A histidine on a helix, flanked by greasy side chains and near a proline-rich tail, marks the site studied here on the aromatic ring-opening dioxygenase LigA. The binder is a nanobody. Every structure and binding effect described is a computed prediction, not a measurement.

Target sequence: MTVRAGEPFDLARSAAEVAALLTAPLPAAGPAVAEGDPDSGEWRATTGEGFRAVPLWESDDDGDDDPDEAEEAAEARLDALVAELDTRWGPHHRVAVHVALLLKEEGTPVPALFDALLAEDCYGDLSVWGPLPGPGDRWVGVSVGRSDGDAPLVMAAVVSDRPILAPPPPAWL

Starting nanobody: QLQLVESGGGLVQAGGSMRLSCAASRNISYFVLGWHRQAPGKQRELVAKILEEYSNYADSVKGRFTISRDNTKNTVYLQMNSLKVEDTAVYYCAAWDPITKKDYWGQGTQVTVSS

In silico complex, binder last:
């Protein structure tokens, strides 16, 4: 669950929040720290060395809706955000978060940015732009996804002061 | 639900070429995609699989078959060259979801290689 629960999807606000990450302060060192509501534990942000991840939107729902329709609606909302950001920053490229998931599941360490997303069930692949101007070069990305089951869909944004690169797949592939 | 539909199978002479296609009902960009085959009286075997840009092949088809995909069309392909009578089988498209761990299979398409 994130602090976005109960809020409707808003394309203009989401795009503005992604753009604001370009200038967000990023720690030069130290561990990743997840911030949330002290009582509920609802995810607000994760900040670590050279990166920050935040929720943009969370699906409303109860477990009654068709999971395939919920995923399609969420993907359509992400597509709209991606199309808007493509007009601002040029074409994006995709980063395979699902490869990081496979590595983590077999016990292989992954970069902290991917650990942060996976800890919040943000399993969707990233659409990434960069380098973009900020305090130094910045890379930003957006995704939507969830773990299996009744988990809500979460649209997330990330910023990094270094390129966002998926690790190579597990050797068993 | 993901649905997979194979096409492109048929009769071909040994030494010939054939391209199989598998159309998916939705986005397949994050799946492990593959082709399997089952010859009469044999167990189903992996032919080729692809995840991102990484592909792998059964030894019996290396250098002759190429798996590829087009994410914009939600389609995976198997290009089969230098076909042998031993390649005669029903070919199945398969997709594995690395998030849910669920497998999806097409109904198969017959490939018959005549000498």

Numbering runs sequentially along each chain, without an antibody scheme. At the start, that histidine, the target's His98, meets all three binding loops: Tyr30 in CDR1, Glu52 in CDR2 and Pro98 in CDR3. Each variant makes replacements in the incumbent, the best nanobody so far.

True or false: would the variant with Y54F and K101G outperform the starting design in binding LigA?

Prediction: False, it would underperform by a wide margin, so the start remains the incumbent. There, Tyr54 in CDR2 rests on the target's Pro169, and Lys101 in CDR3 forms a salt bridge with the target's Glu105. Losing that charge pair is a plausible cost, but the variant cannot be placed reliably, and neither replacement is tested alone.

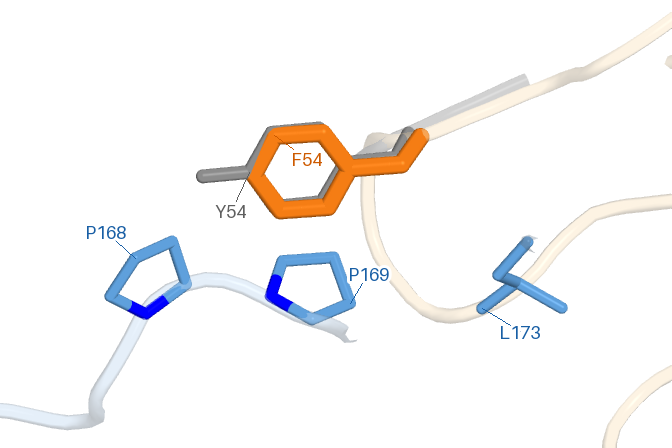
Y54F beside the target's Pro168, Pro169 and Leu173, with the old side chain gray, the new one orange and target residues blue. Only one of the repeated predictions is pictured each time, with dashes for its possible hydrogen bonds; the text counts only contacts that most of the models share.

Which label fits L51I with Y54D: beneficial, detrimental or neutral?

Prediction: Strongly detrimental, and both are dropped. In the incumbent, these CDR2 residues lie against the target's tail, Leu51 on Leu173 and Tyr54 on Pro169. A charged aspartate probably suits that nonpolar surface poorly, though without a trustworthy model of the complex, the isoleucine cannot be cleared.

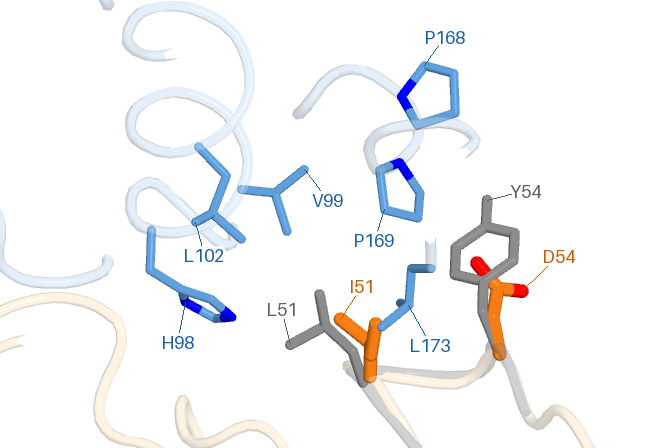
L51I and Y54D laid onto the incumbent's pose, near the target's Val99, Pro169 and Leu173.

Does the P98V variant retain, exceed or fall short of the incumbent's binding?

Prediction: It far exceeds it and becomes the incumbent. This CDR3 valine touches the target's His98 and Leu102, just as proline does, so the partners alone do not explain the gain. Valine may fit them more snugly or free the loop from proline's backbone constraint. The binder's framework Arg69 also no longer sits near the target's like-charged Arg94.

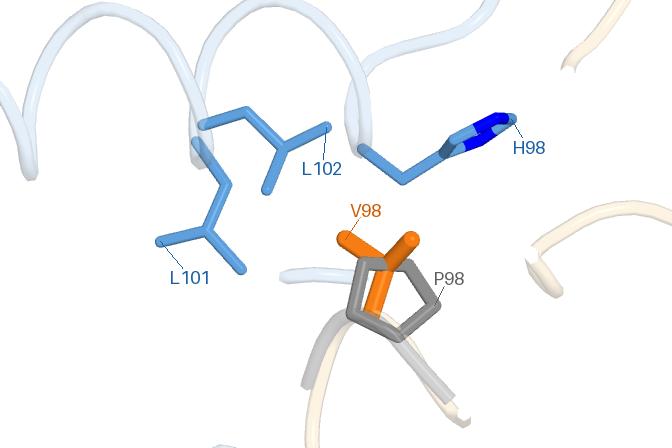
P98V with the target's His98, Leu101 and Leu102.

True or false: would S29R with K102G bind better than the incumbent?

Prediction: True, and both are carried forward. In CDR1, Ser29 only grazes the target, whereas arginine forms a salt bridge with its Glu75 and lies against its Asp125 and Arg94, despite the latter's positive charge. The binder's Tyr30 also gains contact with the target's Gly124 and Asp125. Position 102 in CDR3 makes no lasting contact either way, but glycine could alter the loop, so the credit belongs to the pair.

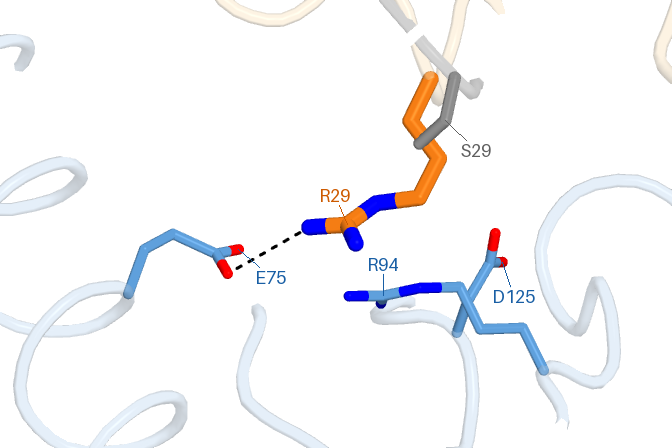
S29R with the target's Glu75, Arg94 and Asp125.

Is R26G with L51V beneficial, detrimental or neutral?

Prediction: Neutral, so the incumbent stays. Arg26 in CDR1 only brushes the target's Asp68 and Glu71, leaving glycine little to lose. The binder's shorter Val51 keeps the target's Leu173 but gives up Val99 and Pro170. New contacts may compensate: the binder's Glu52 reaches Val99, and its Tyr54 hydrogen-bonds to the target backbone at Pro167.

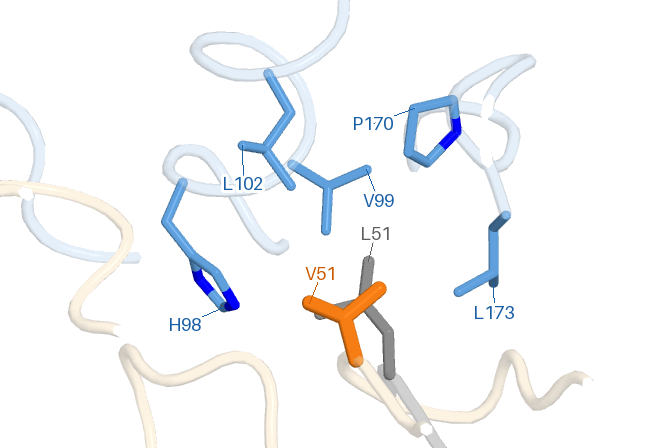
L51V with the target's Val99, Pro170 and Leu173.

Does Y30L match, exceed or fall short of the incumbent's binding?

Prediction: It falls short and is set aside. The binder's Tyr30 covers the target's His98, Gly124 and Asp125 and hydrogen-bonds to the Asp125 backbone. Leucine, shorter and without a hydroxyl, keeps only His98. A new salt bridge from the binder's Arg29 to Asp125 apparently cannot make up the difference.

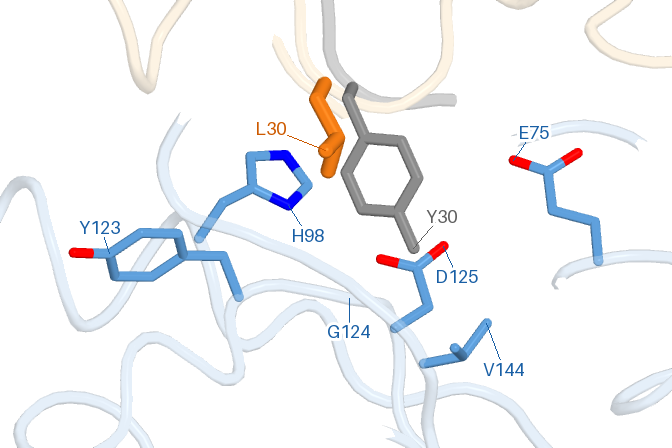
Y30L with the target's His98, Gly124 and Asp125.

True or false: would the variant with L51V and Y54W outperform the incumbent?

Prediction: False, the two would tie, and neither replacement is kept. The binder's Tyr54 touches the target's Pro169 and Leu173, and tryptophan adds Val99, Pro168 and Pro170. Meanwhile, valine at binder position 51 again lets go of Val99 and Pro170, so a gain and a loss may cancel.

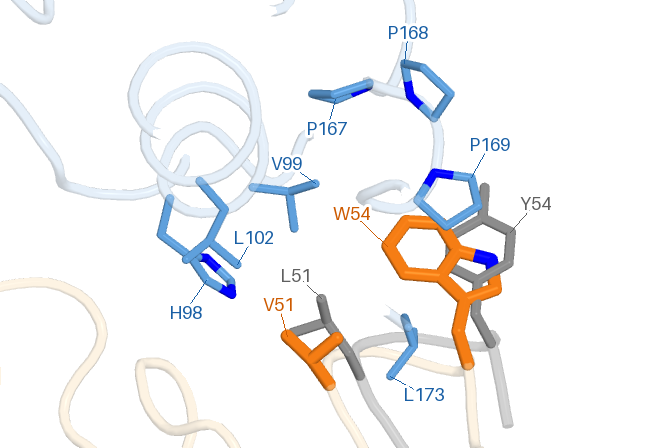
Y54W and L51V with the target's Val99, Pro168, Pro169 and Leu173.

Which label suits Y30F: beneficial, detrimental or neutral?

Prediction: Detrimental, so tyrosine stays. Phenylalanine still meets the target's His98 and Gly124 but loses Asp125, including the backbone hydrogen bond. As with leucine, the binder's Gln1 also loses its hydrogen bond to the target's Asp68. Since only a hydroxyl is removed, that group likely helps seat the nanobody.

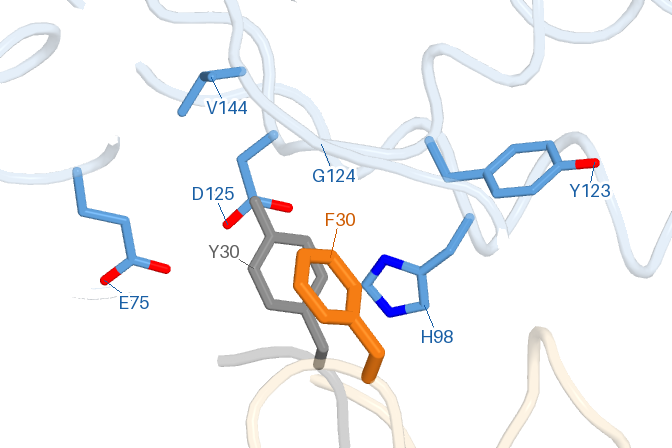
Y30F with the target's His98, Gly124 and Asp125.

Does the V32I variant retain, exceed or fall short of the incumbent's binding?

Prediction: It retains it, without displacing the incumbent. Val32 in CDR1 skims the target's Trp172, while the larger isoleucine presses on both Trp172 and Leu173. The binder's Trp96 loses Trp172 in turn, which suggests an even trade.

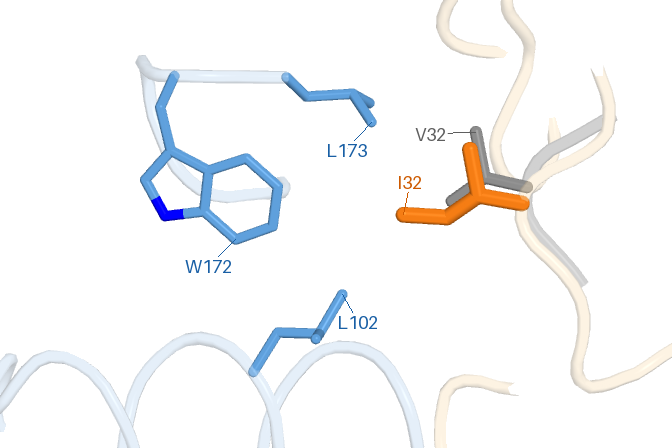
V32I with the target's Leu102, Trp172 and Leu173.

True or false: would K49N improve on the incumbent's binding?

Prediction: False, they would be about level, and lysine stays. Lys49 in CDR2 hydrogen-bonds to the backbone of the target's Trp172 and leans on its Leu173. Asparagine hardly reaches Leu173, and the binder's Asn56 loses its hydrogen bond there too. These bonds may be worth little because water can replace them.

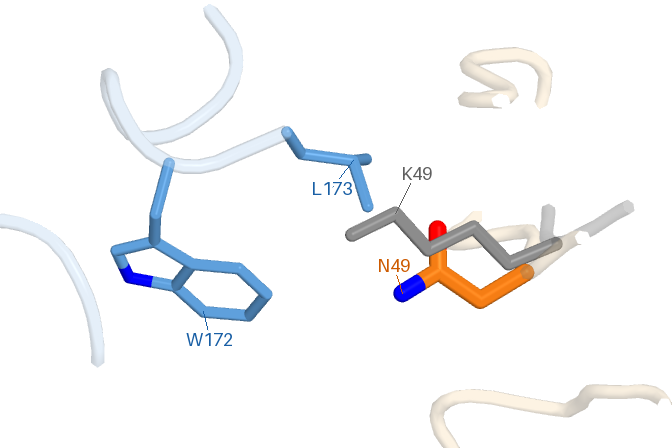
K49N with the target's Trp172 and Leu173.

Is W96A best called beneficial, detrimental or neutral?

Prediction: Neutral, leaving the incumbent in place. Trp96 in CDR3 sits against the target's Leu102 and Trp172, and alanine holds neither. The binder's Leu51 picks up Leu102, perhaps softening the loss. A large interface residue is not necessarily an essential one.

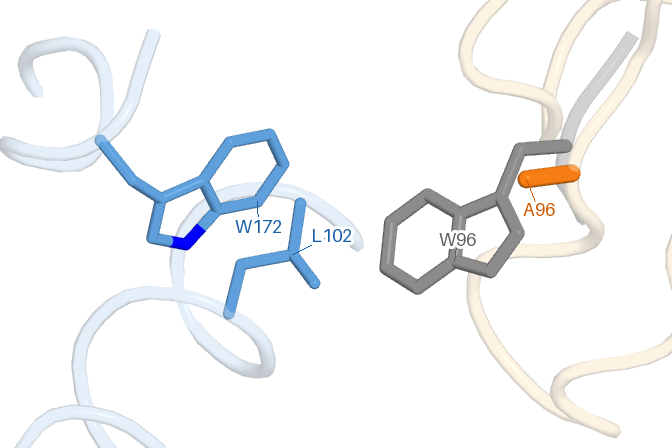
W96A with the target's Leu102 and Trp172.

Does Y54M with W96I preserve, exceed or fall short of the incumbent's binding?

Prediction: It preserves it but is not adopted. Methionine, flexible and nonpolar, covers the target's Pro169 and Leu173 as tyrosine does. Isoleucine at binder position 96 makes no persistent contact, again suggesting that the tryptophan there is dispensable.

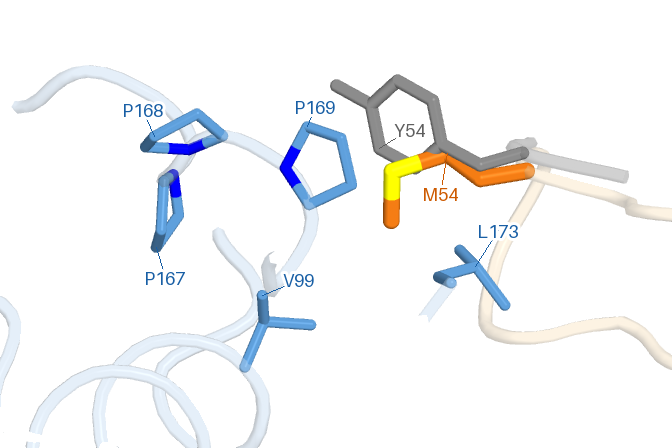
Y54M with the target's Pro168, Pro169 and Leu173.

True or false: would the variant with R26K and Y54W outperform the incumbent?

Prediction: True, and it becomes the incumbent. The binder's Lys26 forms a salt bridge with the target's Asp68, which arginine only brushes. Its Trp54 spreads across the target's Val99, Pro168, Pro169 and Leu173, this time with the binder's Leu51 intact. Broad aromatic rings generally stack well against prolines, but either replacement, or both, could supply the gain.

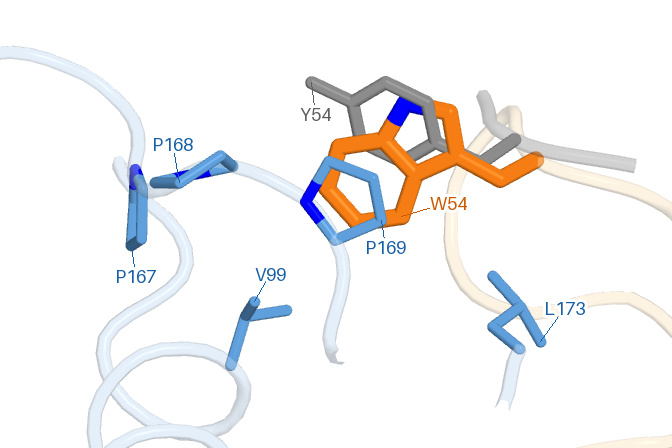
Y54W with the target's Val99, Pro168, Pro169 and Leu173.

Which label belongs to N56M: beneficial, detrimental or neutral?

Prediction: Neutral, so asparagine stays. Asn56 in CDR2 hydrogen-bonds to the backbone of the target's Leu173, while methionine makes only glancing contact. As with K49N, a polar link to the tip of the tail seems to add little.

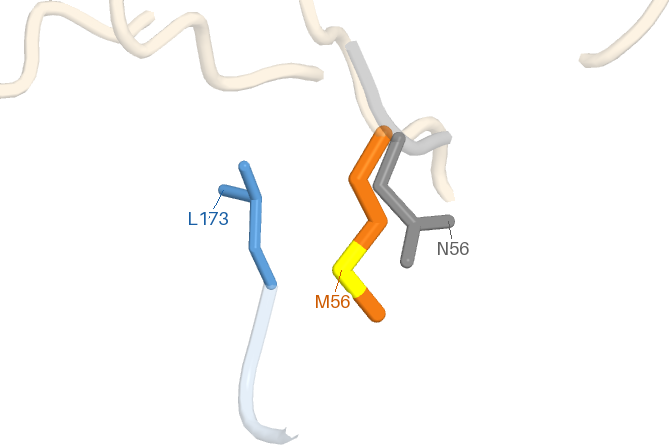
N56M with the target's Leu173.

Does N56V with V98Q retain, exceed or fall short of the incumbent's binding?

Prediction: It falls far short and is discarded. The binder's Val56 trades a hydrogen bond for nonpolar contact with the target's Leu173. Its Gln98 still meets the target's His98 and Leu102, even adding a hydrogen bond to the His98 backbone, while contacts shift elsewhere. Since position 56 tolerates methionine, burying a polar amide at 98 is the likelier cost, though this pair cannot prove it.

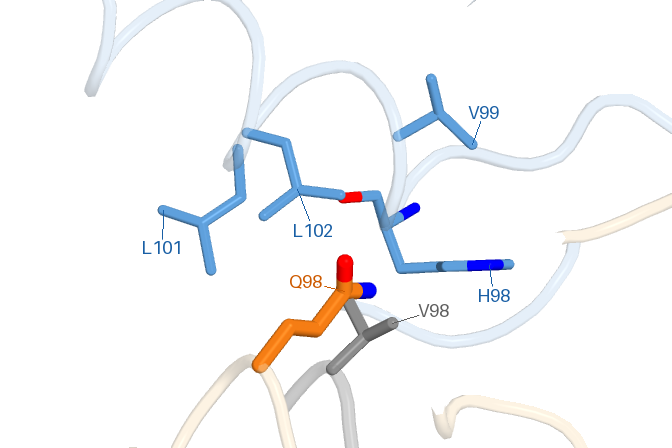
V98Q with the target's His98, Val99, Leu101 and Leu102.

True or false: would V32A bind better than the incumbent?

Prediction: False, the two would tie, and valine stays. Either side chain only skims the target's Trp172, which the binder's Leu51 now reaches. With both larger and smaller residues tolerated, binder position 32 appears to carry little load.

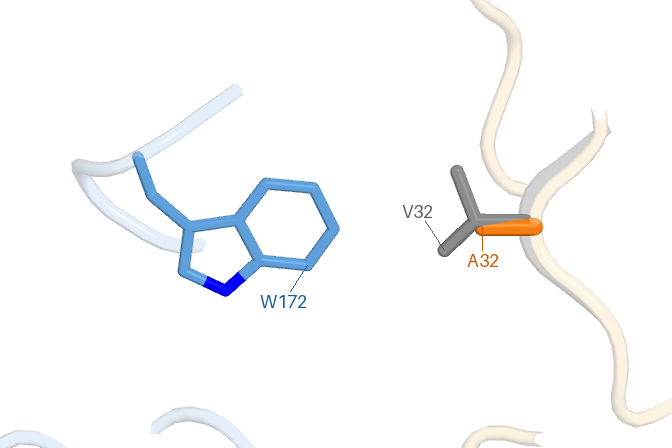
V32A with the target's Trp172.

Is Y30F with W54R beneficial, detrimental or neutral?

Prediction: Severely detrimental, and neither is kept. The binder's Phe30 again lacks the hydrogen bond to the target's Asp125. Its Arg54 hydrogen-bonds to the target backbone at Pro169 and Pro170 but abandons Val99, Pro168 and Leu173. Y30F is already unfavorable alone, and the lost nonpolar coverage probably adds to the damage.

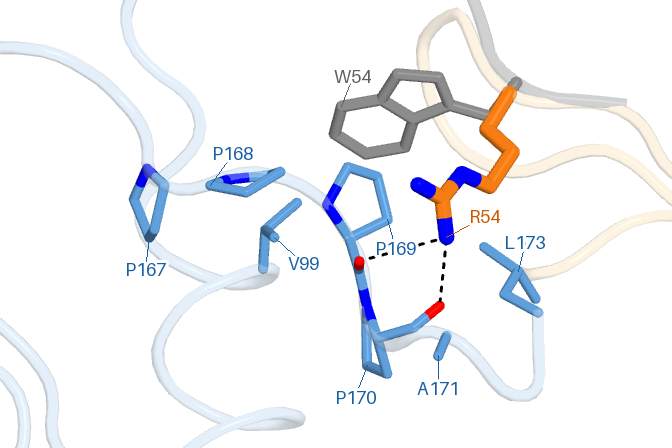
W54R with the target's Val99, Pro168, Pro169, Pro170 and Leu173.

Does K26N with W54M match, exceed or fall short of the incumbent's binding?

Prediction: It falls short, and the incumbent stands. The binder's uncharged Asn26 cannot keep the salt bridge to the target's Asp68, and its Met54 holds only the target's Pro169. Both losses plausibly matter, but their shares cannot be separated.

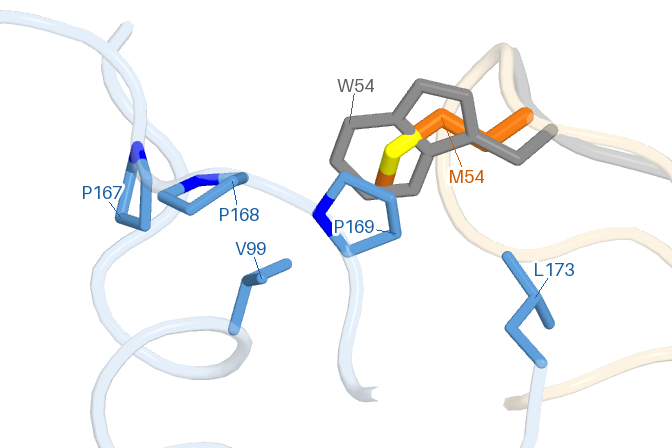
W54M with the target's Val99, Pro168, Pro169 and Leu173.

The best design overall carries R26K, S29R, Y54W, P98V and K102G. It has a confidently modelled interface and is predicted to bind far better than the start.

Final nanobody: QLQLVESGGGLVQAGGSMRLSCAASKNIRYFVLGWHRQAPGKQRELVAKILEEWSNYADSVKGRFTISRDNTKNTVYLQMNSLKVEDTAVYYCAAWDVITKGDYWGQGTQVTVSS

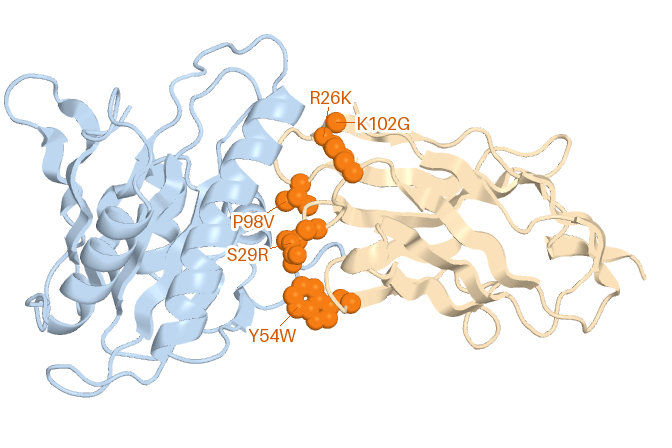
The whole final complex, with LigA pale blue, the nanobody pale orange and side chains that differ from the start as orange spheres.

The predictions favor a binder that holds the target's His98 with a compact nonpolar valine at position 98 and a tyrosine at 30, whose hydroxyl appears to anchor on the target's Asp125 backbone. Single replacements support both choices. On the evidence of pairs, they also favor tryptophan at 54 over the target's prolines, with leucine at 51 beside it, lysine at 26 facing the target's Asp68, and arginine at 29 together with glycine at 102. The binder's Glu52 and Lys101 form salt bridges with the target's Arg94 and Glu105 and are sensible to keep, although neither is tested alone.

Binder positions 32, 49, 56 and 96 each accept some change at little predicted cost. The changes to avoid are removing the hydroxyl at 30 and, less certainly, placing a charge at 54, a polar amide at 98 or glycine at 101. Where this target is nonpolar, the predictions favor close nonpolar coverage over an extra hydrogen bond.